The target was the protein with UniProt accession Q553D3, or possibly a single domain of it. Its binding site was a largely helical surface on which hydrophobic side chains lay among polar and charged ones.

Target sequence: NRFKSVNELYSTELSYLNSLLILRDFYFIPMEVEARVTKLFKSEEINKVFSNLKSILQISTEITHLLEERLSVSPVKIGDIFVKFAPIFKIYVEYVNNFDKVAPQLKAMTENPQSKKFFSEQRNKSRVATDINSLLIMPVQRCPRYELLLREILKHTQEDHVEFKNIKSAYESIKDINKYINDR

The starting design was a 94-residue minibinder with the sequence: SRVRLFIIVMGDSPEKLEEFAERVIEEARKLAEKLGGKIRVEVLEDGNHLFIVITIKGLTPEEAKEIAERLEELAEELAKKLGLMVMIMEEITK

The two are predicted to dock like this:
């Protein structure tokens, strides 16, 4: 039903946000510290791995916050969020276009035994079994997933529902932005 | 009441992005001071865009609405004048 599909949008956004926070707190920030203190990493290498992750994290943080607020009020209205954010998702183009370079960069970095040890230790500290490569692909997958989630919400939204116009507009806007991202 | 503005501004000119941020934040600080509100500003710069989060606490509901409307209008007018794209989400809570 509609309630289940809206809650899935929220629960997967929260899971996505948590994955982005793991990337920031257990990899990006500690790597910047090591770059400054031990010179284990160069800033250039860190930037190649993470691209504009900070912007993507900020966007997901705000979407999560808004969804939490909207789910606490009846009727639940979330379509306007994605209508407004759809043009902002153009920020994902940079991340997606950079993604082909991430795995080779990480491989090159982990040929250094000290770097390999660092990544292993941070993975253990994070208590997440997923390796950094599997976390880094999640933003590549997120915008296509928004399209599927909004399509499912639209499917369960009756045409006379107060949210029908906004959900439909959100779905169409996200579909267009996914085409934009894919063509770049 | 609390007002929170999440602003993304985008453009090709770092100077115009900086001007946008300075003028919006300055106005927010002036309004908060005038009304006795406590303001917090967070800025994240990333390439050709800025995220600006402005939070003002300690307002009456009427003051919160007034500030939100004034800042949204300023941000939209300034972005248009400077040739920047802007998106604003605002939230007023108890």
């Amino acid at each position: 039903n509609r309630f289940k599909s809206v809650n899935e949008l929220y629960s997967t956004e929260l899971s996505y946000l948590n994955s982005l926070l793991i990337l920031r707190d257990f990899y990006f920030i500690p790597m910047e510290v090591e770059a400054r203190v031990t010179k284990l990493f160069k800033s250039e290498e860190i930037n190649k791995v993470f691209s504009n992750l900070k912007s993507i994290l900020q966007i997901s943080t705000e979407i999560t916050h808004l969804l939490e607020e909207r789910l606490s009020v009846s009727p639940v209205k979330i379509g306007d969020i994605f209508v407004k954010f759809a043009p902002i998702f153009k920020i994902y183009v940079e991340y997606v276009n950079n993604f082909d370079k991430v795995a080779p960069q990480l491989k090159a970095m982990t040929e250094n035994p000290q770097s390999k040890k660092f990544f292993s230790e941070q993975r253990n500290k994070s208590r997440v079994a997923t390796d950094i490569n599997s976390l880094l692909i999640m933003p590549v997958q997120r915008c296509p997933r928004y399209e599927l989630l909004l399509r499912e919400i639209l499917k369960h939204t009756q045409e006379d529902h107060v949210e029908f116009k906004n959900i439909k507009s959100a779905y169409e806007s996200i579909k267009d932005i996914n085409k934009y991202i894919n063509d770049r | 009441s609390r007002v929170r503005l999440f602003i993304i501004v985008m453009g090709d000119s770092p100077e115009k992005l900086e001007e946008f941020a300075e003028r919006v934040i300055e106005e927010a600080r002036k309004l908060a001071e005038k009304l006795g509100g406590k303001i917090r500003v967070e800025v994240l710069e990333d390439g050709n865009h800025l995220f600006i989060v402005i939070t003002i606490k300690g307002l009456t509901p009427e003051e919160a609405k007034e500030i939100a409307e004034r800042l949204e209008e300023l941000a939209e007018e300034l972005a248009k004048k400077l040739g920047l794209m802007v998106m604003i989400m605002e939230e007023i809570t108890k």

All structures and outcomes were computed rather than measured, so each gain or loss in binding is a prediction from a modeled interface.

The binder faced the site with four strands. Strand 1 reached target Glu62, Phe85 and Ile88, strands 2 and 3 lay near Ser55 and Gln58, and strand 4 met Leu66 and Lys84. Each variant was made from, and compared with, the best design up to that point, termed the incumbent.

## Variant 1

M89Q gave a predicted loss in binding and was not kept. On strand 4, binder Met89 had rested against target Leu66 and Lys84, whereas glutamine retained only Leu66. A polar amide was probably a poor replacement for a hydrophobic side chain among these aliphatic surfaces.

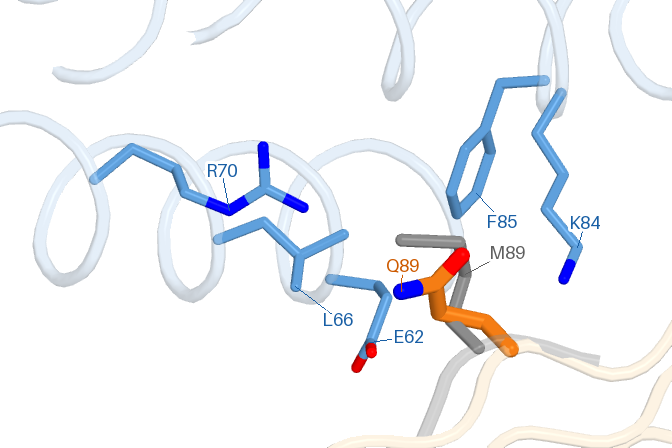
M89Q, with the old side chain in gray, the new one in orange, and target residues including Leu66, Lys84 and Phe85 in blue. Here and below, any dashes link polar atoms that lie close in one sampled model; the description keeps to bonds found in a majority of the models.

## Variant 2

M89I produced a predicted gain and became the incumbent. Isoleucine gave up target Leu66, kept Lys84 and added Phe85 and Ile88, suggesting that a branched hydrocarbon fitted this hydrophobic patch better than methionine. Contacts also shifted elsewhere: binder Asp46 gained a hydrogen bond to the backbone of target Ser55, while binder His49 lost its bond to that serine.

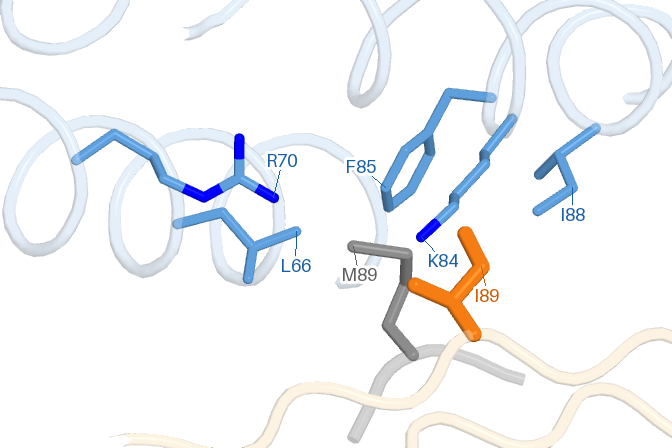
M89I beside target Leu66, Lys84, Phe85 and Ile88.

## Variant 3

R4A, H49Q and M87F together caused a large predicted loss and were discarded. In the incumbent, binder Arg4 had formed a salt bridge with target Glu62, His49 had touched target Ile91, and Met87 had covered target Pro87 and Ile88. The variant could not be placed reliably on the target, so its contacts were unknown. Removal of the salt bridge was one plausible contributor.

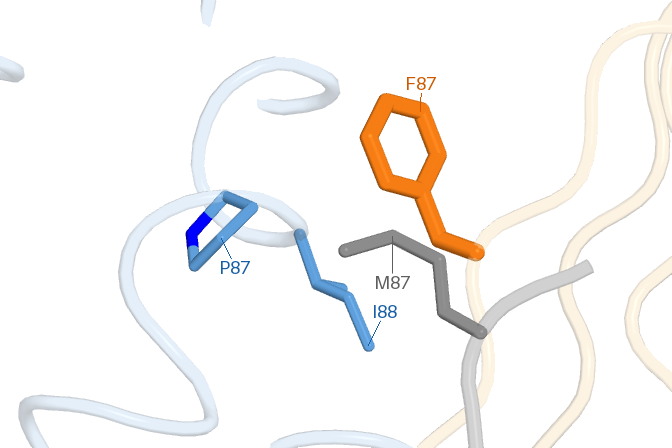
M87F with target Pro87 and Ile88.

## Variant 4

For R4L with L44T, the predicted loss was large, and the incumbent stood. Leucine on strand 1 only grazed target Glu62, His65 and Leu66, and had no charge with which to replace the arginine's salt bridge. On strand 2, binder Leu44 had leaned on target Lys54, while the shorter threonine merely brushed Gln58. Either mutation could have contributed.

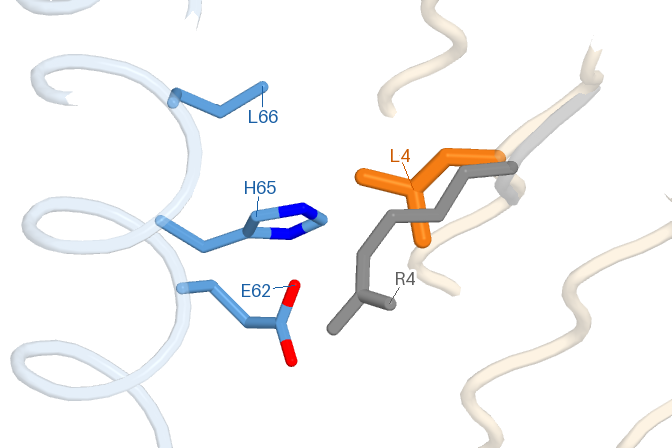
R4L near target Glu62, His65 and Leu66.

## Variant 5

Combining R2K, F6N and E91W led to a large predicted loss, and none was retained. Binder Lys2 failed to reproduce the salt bridge from Arg2 to target Glu69. Binder Phe6 had spanned target Gln58, Glu62 and Phe85, but asparagine reached only Glu62. On strand 4, Trp91 exchanged a salt bridge with target Arg70 for packing against Asp80, Ile81 and Lys84. The added packing apparently did not offset the lost ion pairs and the missing ring at position 6.

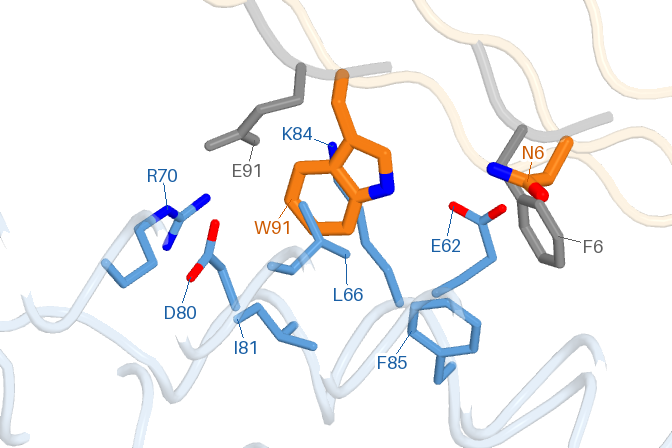
E91W and F6N among target Glu62, Leu66, Arg70, Asp80, Ile81, Lys84 and Phe85.

## Variant 6

H49R, M87W and T93S yielded a predicted gain, and all three were carried forward. On strand 3, binder Arg49 preserved the histidine's contact with target Ile91 and added a salt bridge to Glu94, as its length and positive charge allowed. On strand 4, Trp87 lay against target Ile88 but no longer Pro87, while position 93 stayed at the fringe of target Glu69. The new ion pair may have helped, although the mutations were not tested separately.

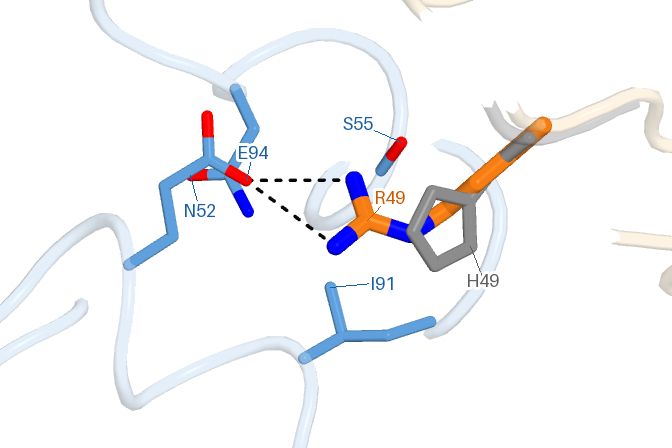
H49R with target Asn52, Ser55, Ile91 and Glu94.

## Variant 7

F6T with M10Q was set aside after a predicted loss. Binder Thr6 hydrogen-bonded to target Glu62 but lacked the phenylalanine's contacts with Gln58 and Phe85. Further along strand 1, neither methionine nor glutamine at position 10 engaged the target consistently. The missing aromatic ring was therefore the likelier cause, in keeping with the variant containing F6N.

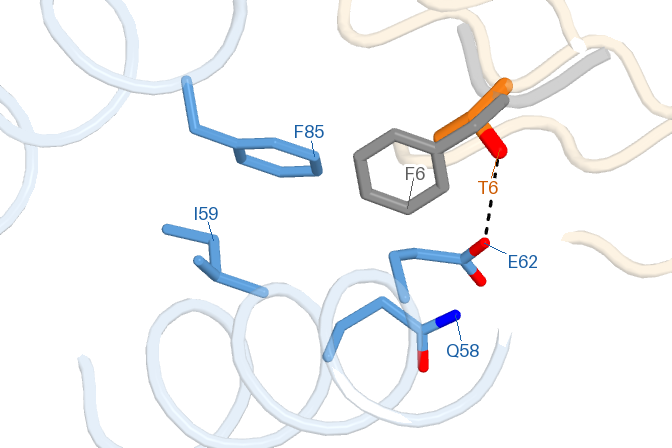
F6T beside target Gln58, Ile59, Glu62 and Phe85.

## Variant 8

F51Y and S93D brought a large predicted loss, leaving the incumbent unchanged. On strand 3, Tyr51 maintained the packing against target Ser55 and Gln58 and added a hydrogen bond to Ser55. Binder Asp93 put a negative charge near target Glu69, which serine had only skimmed, and binder Ile89 lost contact with target Ile88. Charge repulsion or the cost of accommodating the tyrosine hydroxyl could have been responsible.

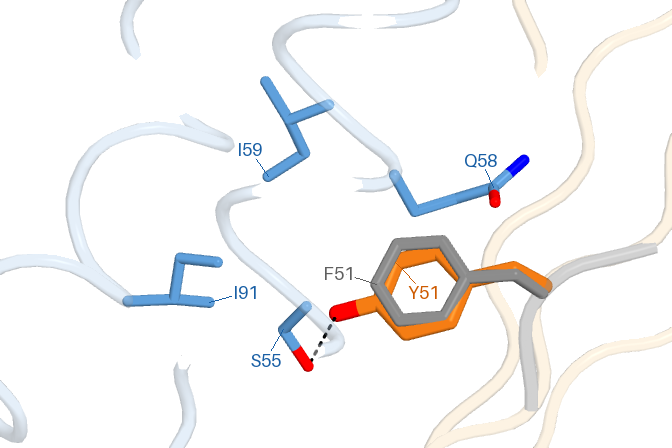
F51Y near target Ser55, Gln58, Ile59 and Ile91.

## Variant 9

The pair M10E and I89E registered a predicted loss and was dropped. Binder Glu10, like the methionine before it, made no lasting contact. Binder Glu89 left target Phe85 and Ile88, resting instead on Leu66 and Lys84 with its charge close to target Glu62. The salt bridge from binder Arg49 to target Glu94 also disappeared. Together with M89Q, this suggested that position 89 favored a hydrophobic side chain.

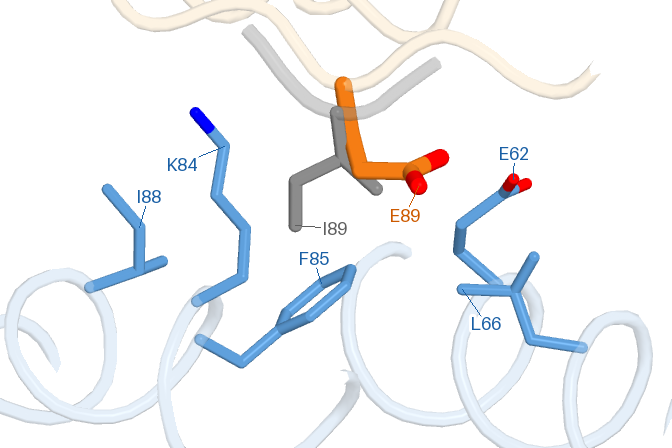
I89E among target Glu62, Leu66, Lys84, Phe85 and Ile88.

## Variant 10

With I8M and M10E came a predicted gain, and both entered the incumbent. Binder Ile8 had contacted only target Ile88, whereas the longer, flexible methionine also reached Ile91. This time binder Glu10 formed a salt bridge with target Lys90, where Met10 had lacked a stable partner. Binder Phe51 and Trp87 also gained contacts with target Ile59 and Lys90, respectively. Broader packing and charge pairing may both have contributed.

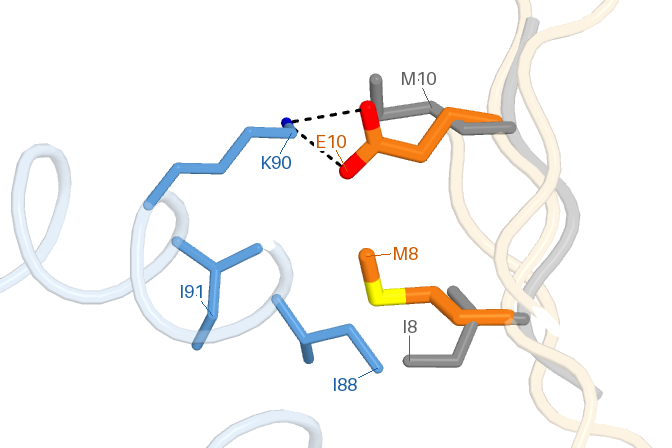
I8M and M10E with target Ile88, Lys90 and Ile91.

## Variant 11

R2T plus R4N resulted in a large predicted loss and was rejected. The two strand 1 arginines had paired with target Glu69 and Glu62, respectively, and Arg4 had also hydrogen-bonded to target His65. No trustworthy bound arrangement emerged for the variant. Short, neutral side chains presumably lacked the reach and charge to complement this acidic stretch of helix.

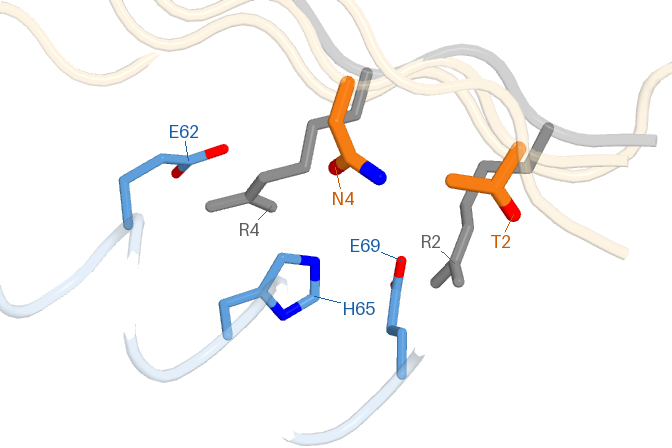
R4N and R2T near target Glu62, His65 and Glu69.

## Variant 12

M8L, E10N and V53S incurred a large predicted loss and were not adopted. Binder Leu8 held on to target Ile88 but not Ile91, and neutral Asn10 lost the salt bridge to target Lys90. On strand 3, position 53 made only marginal contact as either valine or serine. The strand 1 changes offered the more direct explanation, although an effect of Ser53 on the binder's own fold could not be excluded.

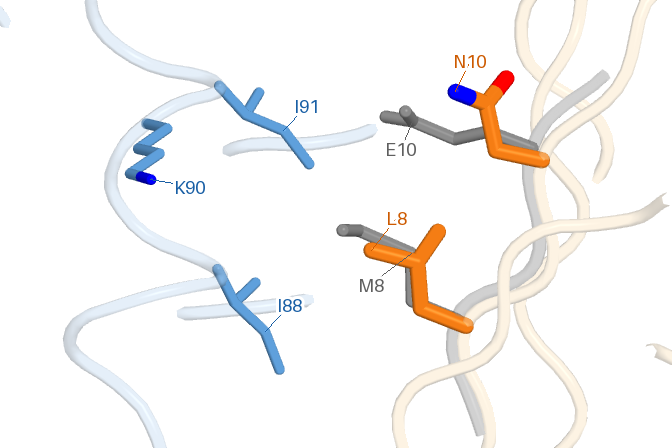
M8L and E10N beside target Ile88, Lys90 and Ile91.

## Variant 13

When M8I was joined with F51L, a large loss was predicted, and the incumbent remained. Binder Met8 had bridged target Ile88 and Ile91, and Phe51 had covered target Ser55, Gln58 and Ile59. The new complex was too uncertain for contacts to be assigned. Earlier incumbents had accommodated Ile8, which cast suspicion on removal of the ring at position 51, but the reversion could also have contributed.

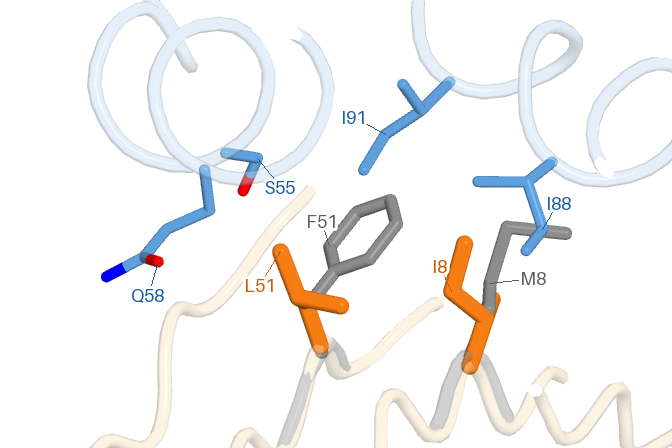
F51L and M8I, with the old binder laid onto the new pose, near target Ser55, Gln58, Ile88 and Ile91.

## Variant 14

R4A alone gave a large predicted loss and was not kept. Binder Arg4 had formed a salt bridge with target Glu62 while packing against and hydrogen-bonding to His65. Alanine could supply neither polar interaction, and the variant had no dependable placement on the target. This isolated the importance of Arg4, whose removal probably also contributed to the losses in variants 3, 4 and 11.

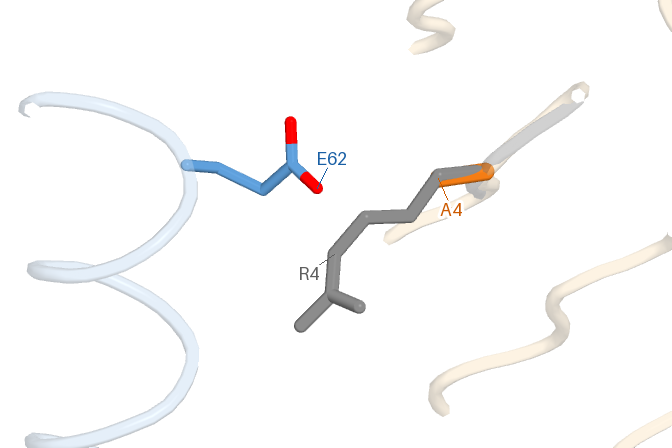
R4A beside target Glu62, with the old binder superimposed on the new pose.

## Final design and target preferences

Variant 10 was the best design overall, with a large predicted gain over the start. It carried I8M, M10E, H49R, M87W, M89I and T93S.

Final sequence: SRVRLFIMVEGDSPEKLEEFAERVIEEARKLAEKLGGKIRVEVLEDGNRLFIVITIKGLTPEEAKEIAERLEELAEELAKKLGLMVWIIEEISK

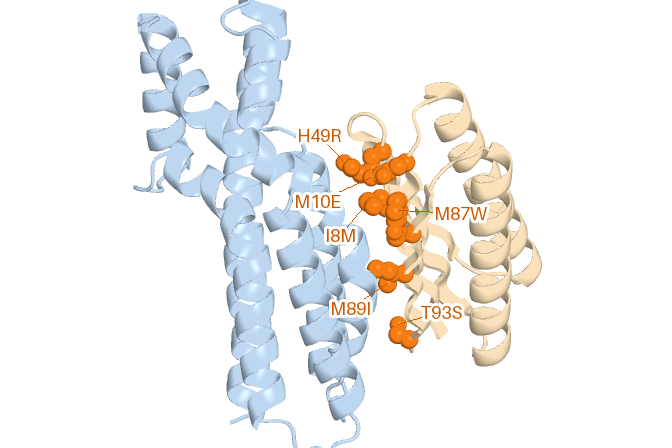
The final complex, with the target in pale blue, the binder in pale orange, and side chains that differ from the start as orange spheres.

The predictions favored a hydrophobic center on the binder's strands. Ile89 against target Phe85 and Ile88 was supported by single mutations. Support came only from combined mutations for aromatic rings at binder positions 6 and 51 near target Gln58 and Ile59, a long nonpolar Met8 reaching target Ile88 and Ile91, and Trp87 on target Ile88 and Lys90.

Around that center, the predictions favored complementary charges, most clearly binder Arg4 opposite target Glu62, and more tentatively Arg2 opposite target Glu69 and Glu10 opposite target Lys90. Binder Arg49 contacted target Ser55 and Ile91, but in the final model it sat near the like-charged Lys90 without its earlier bridge to Glu94, so the value of its charge was uncertain. The changes to avoid, by these predictions, were replacing Arg4 with a neutral residue, putting a polar or acidic side chain at position 89, and probably shrinking the rings at positions 6 and 51 or adding an acid at position 93 beside target Glu69.